Nanobody mutations against a DUF4828 domain-containing protein

Target, a DUF4828 domain-containing protein: MKQNGWLNNLSQTLFSHVIKLKKQKAIQVALPSIYIGTWRFTDELSKRKHSLEITPDLHILIDHRELAGQVQILTEKELVFLDGYGYQLRVDAVDGQPISVYDEADNRVYELEHT

Starting nanobody, numbered sequentially along the chain: QVQLQESGGGLVAAGGSLRLSCAASGNLSSLQQVGWYRQAPGKERELVASILSEGIPSYADSVKGRFTISRDNAKNTVYLAMASLKPEDTAVYYCAARPFTDVIRLQPPPEDMDYWGQGTQVTVSS

A model of the two together, with the target as the first chain:
Amino acid sequence: MKQNGWLNNLSQTLFSHVIKLKKQKAIQVALPSIYIGTWRFTDELSKRKHSLEITPDLHILIDHRELAGQVQILTEKELVFLDGYGYQLRVDAVDGQPISVYDEADNRVYELEHT
Amino acid sequence: QVQLQESGGGLVAAGGSLRLSCAASGNLSSLQQVGWYRQAPGKERELVASILSEGIPSYADSVKGRFTISRDNAKNTVYLAMASLKPEDTAVYYCAARPFTDVIRLQPPPEDMDYWGQGTQVTVSS
Repeated sequence: MKQNGWLNNLSQTLFSHVIKLKKQKAIQVALPSIYIGTWRFTDELSKRKHSLEITPDLHILIDHRELAGQVQILTEKELVFLDGYGYQLRVDAVDGQPISVYDEADNRVYELEHT
Repeated sequence: QVQLQESGGGLVAAGGSLRLSCAASGNLSSLQQVGWYRQAPGKERELVASILSEGIPSYADSVKGRFTISRDNAKNTVYLAMASLKPEDTAVYYCAARPFTDVIRLQPPPEDMDYWGQGTQVTVSS
């Protein structure tokens, strides 16, 4: 979305541009930081608890072991990681908070809890 | 508008080193991502390395461990330090950048980039 259509109301147009610039800057500050941190999740089949850590350099650790692979995509709604075997790990976020992780390798979604 | 100017290319023997510079005419901190791309004769332009405004780098597999991308906001410049150069690294190297958007690809294809320099030739002799 490069340019909005121009309207007759100049003050509304100027206000809209200020809001867009503020949102753009806020997105800059929020990414990648909303995905950096530590979470826990539970495998509901086994009832085992696991940890997810995403470092400031965007390395991903599960149960304190670094996954081979790299982050491909970051948006305010998702982080997509591609592992060394070609499977995706996708962290989904709502309102700037990671809420779930999808593991393509086992085709399961896990709910994330803050630590 | 942002203008990008590459420098530092040249002829170098295999195993040698070069450092490319990309000077920006605008405020470098207003750009979400800067990348180095290369195009060898008869090939498509490909990503070499990129760096986010936060300083997080990403590298193509073919250059990992040999090339280092860095940025210096005070000098409004992004660098590509190239070591252990091979004849296969011979190409025109381009600096490219994009403004902030809500989608970050750590290895963006050339089509994602808005601003381009004119390129600098790197030739690695065997």

All structures and effects on binding described here are computed predictions, not laboratory measurements.

1. What happens when the starting binder takes p.Ile56Leu and p.Leu106Asn together? The modelled interface deteriorates sharply. Originally, Ile56 in CDR2 rests against target Leu58, while Leu106 in CDR3 meets target Val71 and Leu74 and forms a backbone hydrogen bond with target Gln72. The mutant cannot be placed reliably. Polar asparagine may suit that greasy patch poorly, but neither mutation is tested alone.

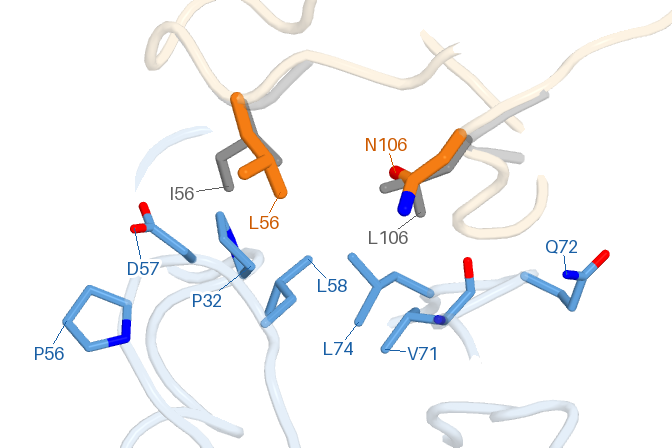
Mutations p.Ile56Leu and p.Leu106Asn on the starting pose near target Leu58, Val71 and Leu74, with old side chains gray, new ones orange and target residues blue. Throughout, dashed lines are the polar contacts of just the one model drawn; some don't hold up in repeat predictions, and the text doesn't count them.

2. How does p.Arg105Glu, a charge reversal in CDR3, fare? The modelled interface improves, and this mutant becomes the working design. Arginine only grazes target Gln72 and Ile73, and glutamate grazes just Gln72, while binder Ile56 gains contact with target Asp57. Negative charge may better suit a target with a lysine-rich loop, though no salt bridge appears at this position.

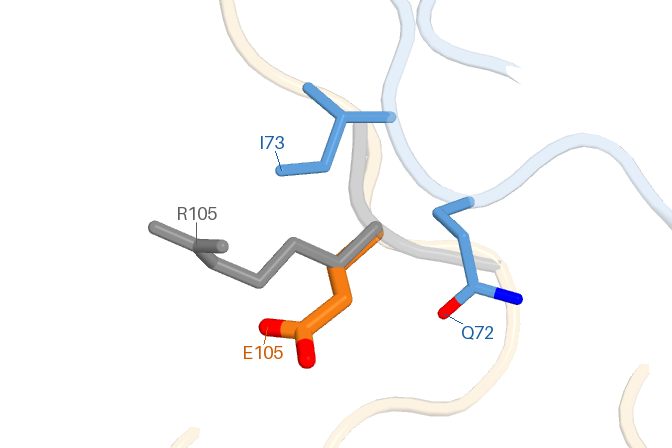
Mutation p.Arg105Glu beside target Gln72 and Ile73.

3. What follows from pairing p.Ser53Val in CDR2 with p.Pro99Gly in CDR3? The mutant is superior by the score, and both mutations are carried forward. Neither position touches the target consistently before or after, so contacts do not explain the gain. An effect on loop shape or flexibility is possible, from either mutation or both.

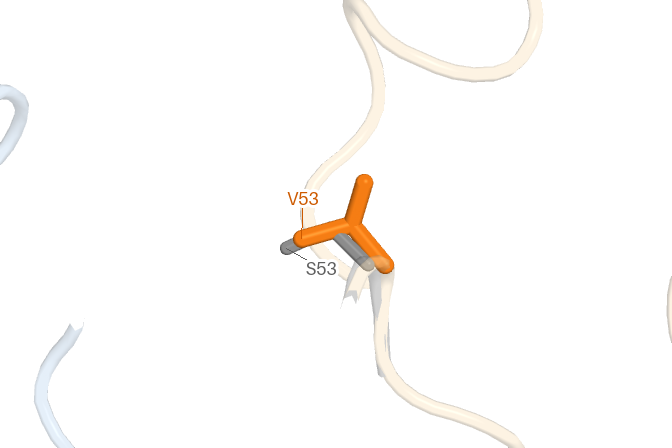
Mutation p.Ser53Val, with no target residue near enough to draw.

4. What does p.Ser58Ile do in CDR2? The modelled interface deteriorates. Serine hydrogen-bonds to target Gln70, which nonpolar isoleucine merely brushes. The backbone of binder Tyr59 also loses its bond to that glutamine, and a new one from binder Gln107 apparently fails to compensate.

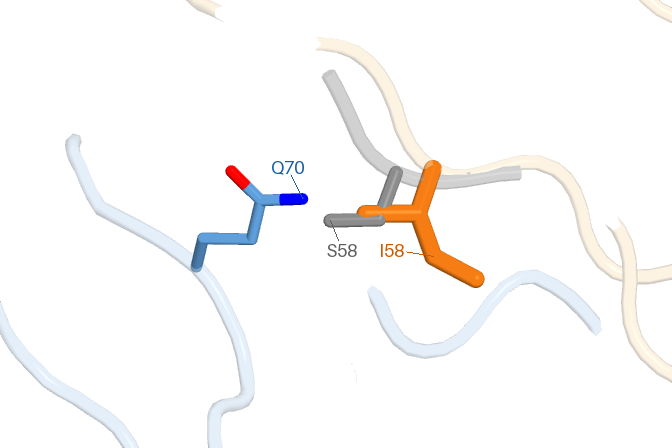
Mutation p.Ser58Ile beside target Gln70.

5. How does CDR3 respond to p.Leu106Tyr? This mutant is far inferior by the score. Leucine lies against target Val71, Gln72 and Leu74, with its backbone bonded to that of Gln72, whereas tyrosine leaves no dependable pose. The larger, hydroxyl-bearing ring probably fits poorly against this strand.

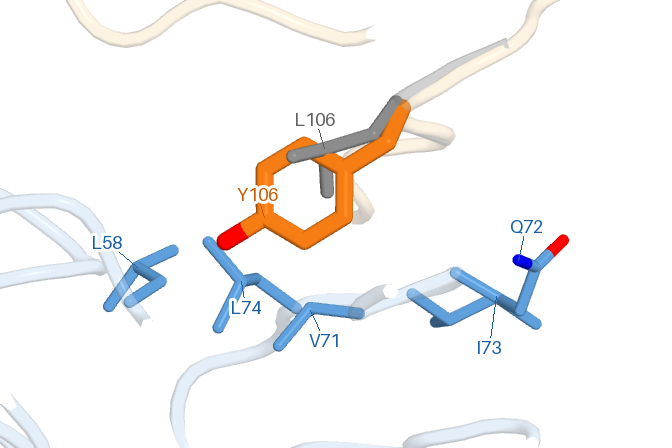
Mutation p.Leu106Tyr on the working design's pose, near target Val71, Gln72 and Leu74.

6. What is the effect of p.Ile56Pro in CDR2? The modelled interface deteriorates greatly. Isoleucine spans target Pro32, Asp57 and Leu58, but proline no longer reaches Pro32. The pose shifts and binder Glu54 also leaves Pro32, although binder Phe100 picks up target Gln24 and Gln28. Proline's short reach and constrained backbone plausibly unsettle CDR2.

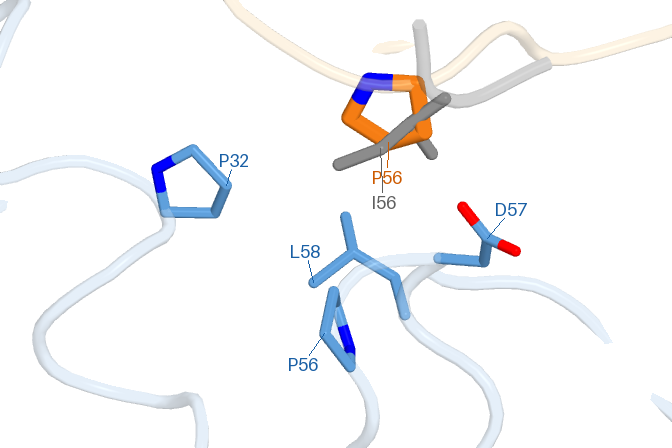
Mutation p.Ile56Pro with target Pro32, Asp57 and Leu58.

7. Where does p.Ser58His stand against the working design? It is inferior by the score. Serine's hydrogen bond to target Gln70 gives way to packing against that residue and a bond to the backbone of target Val71. Together with the isoleucine result, this suggests that a small polar side chain fits better here than a bulky one.

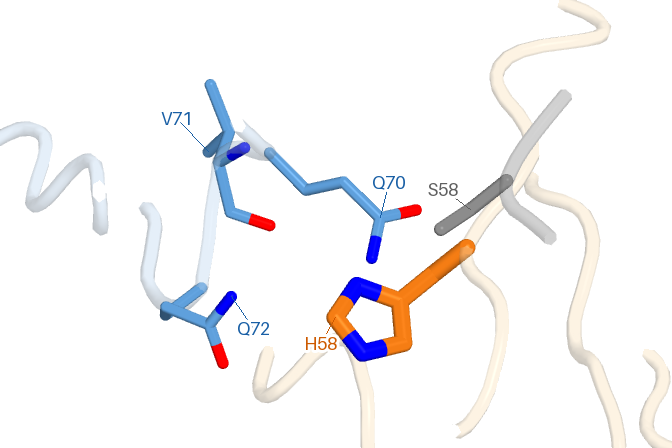
Mutation p.Ser58His with target Gln70, Val71 and Gln72.

8. What comes of p.Asp102Tyr in CDR3? The modelled interface deteriorates severely. Aspartate makes only glancing contact with target Lys23, Leu31, Leu74, Thr75 and Glu76, yet the tyrosine mutant has no trustworthy placement. Either added bulk or lost charge could be responsible.

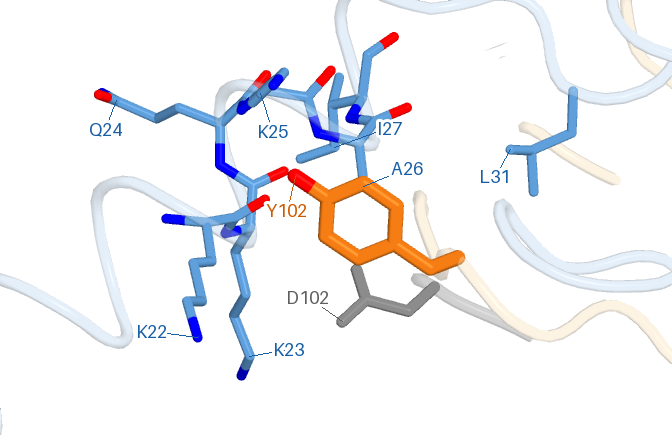
Mutation p.Asp102Tyr on the working design's pose, near target Lys22, Lys23, Gln24 and Lys25.

9. And what of p.Asp102Asn at the same position? It too is far inferior by the score. Aspartate's light contacts again give way to an uncertain pose. Because asparagine is nearly the same size but neutral, the two mutants together point to a need for negative charge near the target's lysine-rich loop.

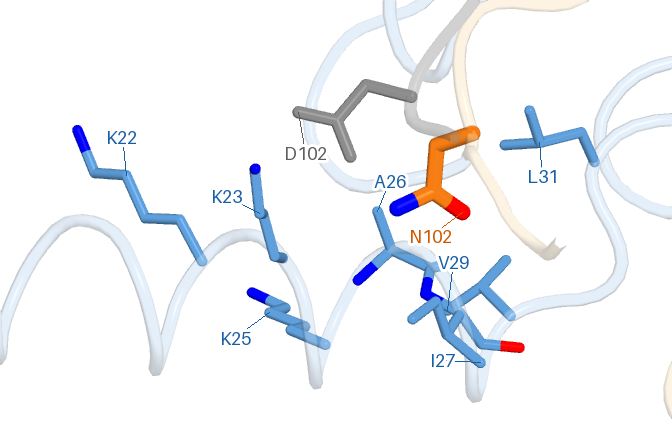
Mutation p.Asp102Asn on the working design's pose, near target Lys22, Lys23 and Lys25.

10. How do p.Tyr59Ser in CDR2 and p.Ile104Val in CDR3 perform together? The modelled interface deteriorates. Binder residue 59 keeps its backbone bond to target Gln70. Valine retains isoleucine's contact with target Leu31 and its backbone bond to target Leu74, but stops packing against Leu74. The shorter side chain may leave a gap, though the loss of tyrosine could also contribute.

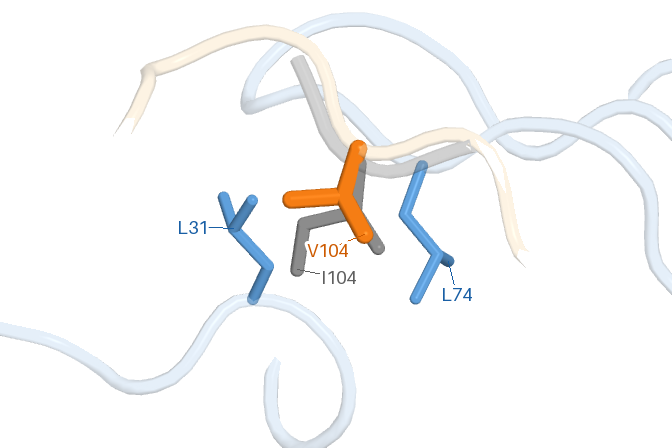
Mutation p.Ile104Val with target Leu31 and Leu74.

11. What results from p.Glu54Ile in CDR2? By the score, the mutant is greatly inferior. Both side chains lean on target Pro32, so the contacts leave the drop unexplained. Glutamate's charge or flexibility may supply something that branched, nonpolar isoleucine lacks.

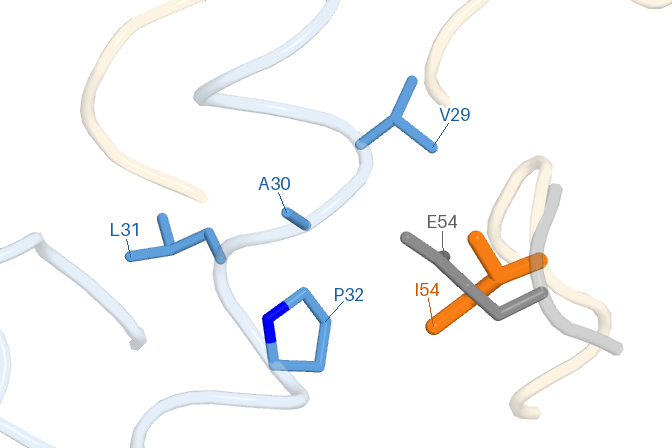
Mutation p.Glu54Ile beside target Val29 through Pro32.

12. How does that position take p.Glu54Asn? The modelled interface deteriorates steeply. Where glutamate sits against target Pro32, asparagine only skims it and target Val29. Binder Ile56 loses target Asp57, and binder Tyr59 its backbone bond to target Gln70, while binder Phe100 gains target Lys25, Gln28 and Val29. Both replacements at position 54 are neutral and shorter, suggesting that charge, reach or both matter.

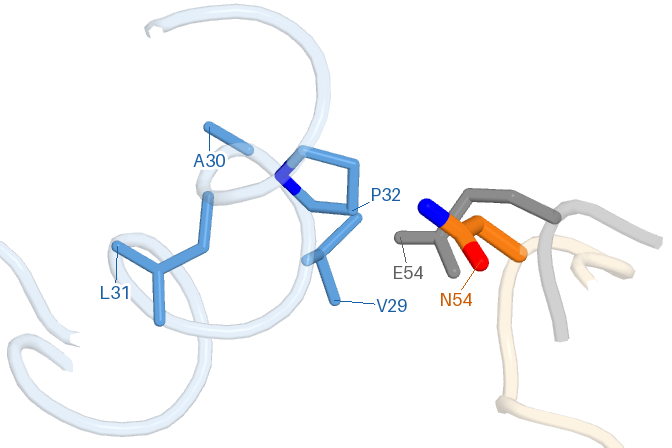
Mutation p.Glu54Asn beside target Val29 through Pro32.

13. What does p.Ile104Met bring to CDR3? The result is far inferior by the score. Methionine preserves the packing with target Leu31 and Leu74 and the backbone bond to Leu74, and binder Gln107 adds a hydrogen bond to target Gln70. These contacts do not account for the decline. Isoleucine's particular combination of branching and length may matter, which would also fit the valine mutant.

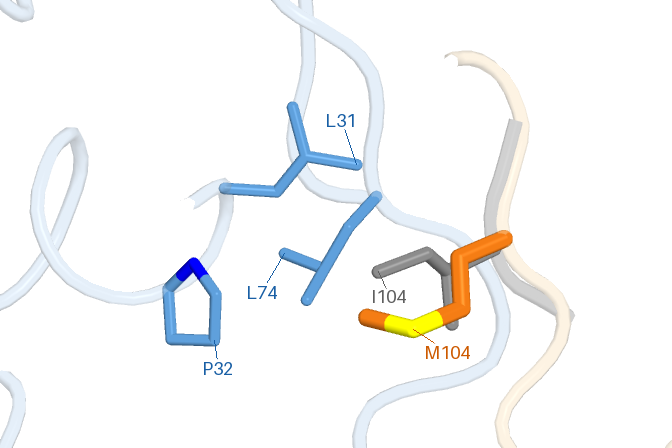
Mutation p.Ile104Met with target Leu31, Pro32 and Leu74.

14. What if CDR3 receives both p.Phe100Ser and p.Glu105Pro? The modelled interface deteriorates drastically. Beforehand, Phe100 has no persistent target contact and Glu105 just brushes target Gln72 and Ile73; afterwards, no reliable pose emerges. Proline could distort the backbone between binder Ile104 and Leu106, which both bond to the target strand, but its effect cannot be separated from serine's.

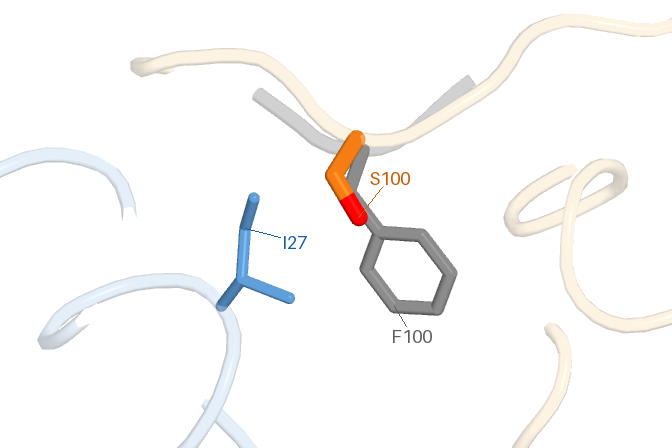
Mutation p.Phe100Ser on the working design's pose, near target Ile27.

15. How does p.Phe100Tyr compare with the working design? The two are about level by the score, and phenylalanine stays. Tyrosine settles against target Ile27, where phenylalanine has no regular partner, and binder Lys64 meets target Gln70. The added hydroxyl seems tolerated, but extra contacts need not raise predicted affinity.

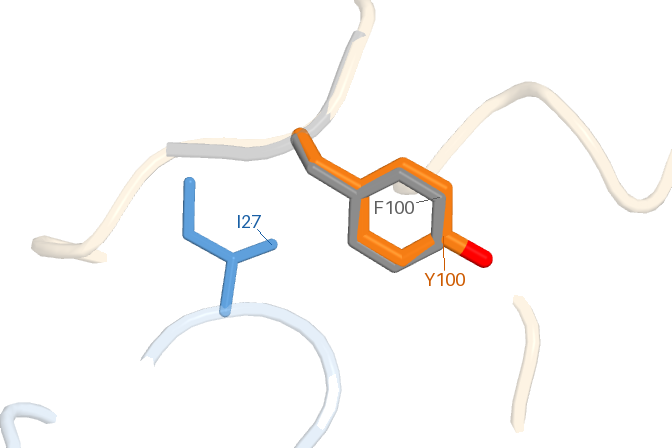
Mutation p.Phe100Tyr beside target Ile27.

16. What happens with p.Arg98Glu, a charge reversal in CDR3? The modelled interface improves, and the mutation is kept. Arginine has no stable target contact, whereas glutamate forms a salt bridge with target Lys23. Binder Thr101 also meets that lysine, and binder Phe100 gains a backbone bond to target Ala26 and contact with target Gln28. Binder Ser58 and Tyr59 lose their bonds to target Gln70, a cost apparently outweighed by closer engagement of the positively charged loop.

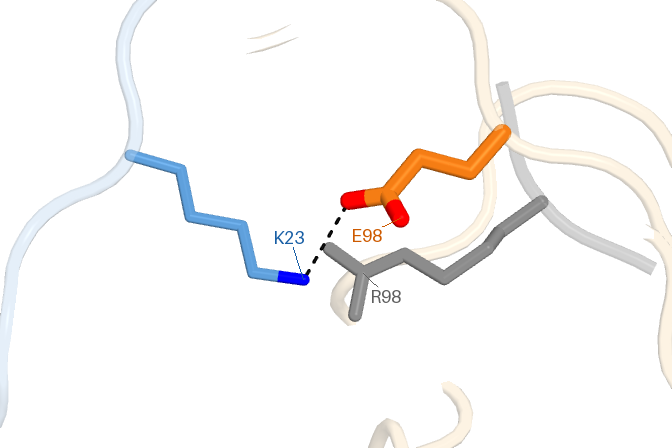
Mutation p.Arg98Glu beside target Lys23.

The best design overall carries p.Ser53Val, p.Arg98Glu, p.Pro99Gly and p.Arg105Glu. It is far superior to the start by the score, and its interface is predicted with confidence.

Final sequence: QVQLQESGGGLVAAGGSLRLSCAASGNLSSLQQVGWYRQAPGKERELVASILVEGIPSYADSVKGRFTISRDNAKNTVYLAMASLKPEDTAVYYCAAEGFTDVIELQPPPEDMDYWGQGTQVTVSS

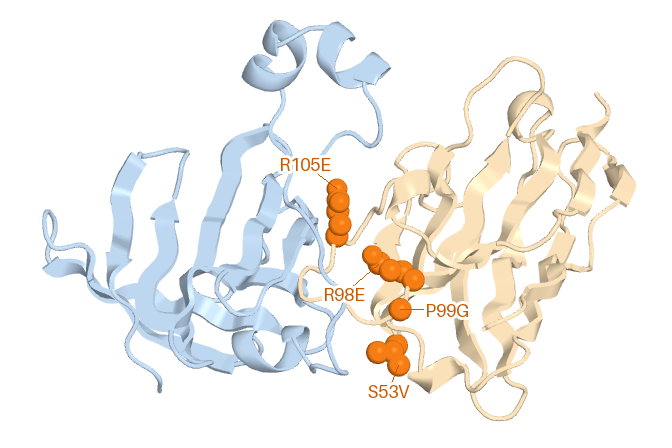
The whole final complex, with the target pale blue, the binder pale orange and side chains that differ from the start as orange spheres.

Against this target, the predictions favor a CDR3 that pairs its backbone with target Gln72 and Leu74 and supplies well-fitted aliphatic side chains. Binder Ile104 covers target Leu31 and Leu74, and binder Leu106 lies along target Val71 through Leu74. In CDR2, they favor Ile56 across target Pro32, Asp57 and Leu58, and the long, acidic Glu54 against target Pro32. Small, polar serine is preferred at binder position 58, although its hydrogen bond is absent from the final model.

They also favor negative charge facing the target's lysine-rich loop. Binder Glu98 and Asp112 form salt bridges with target Lys23, and binder Asp102 hydrogen-bonds to the backbone of target Gln24. Glutamate is preferred to arginine at binder position 105, while position 100 accepts phenylalanine or tyrosine.

The binder changes to avoid, on these predictions, are neutral replacements at 54 or 102, proline at 56, bulk at 58, methionine at 104 and tyrosine at 106. Valine at 104, proline at 105 and asparagine at 106 are also suspect, though each appears only alongside another mutation.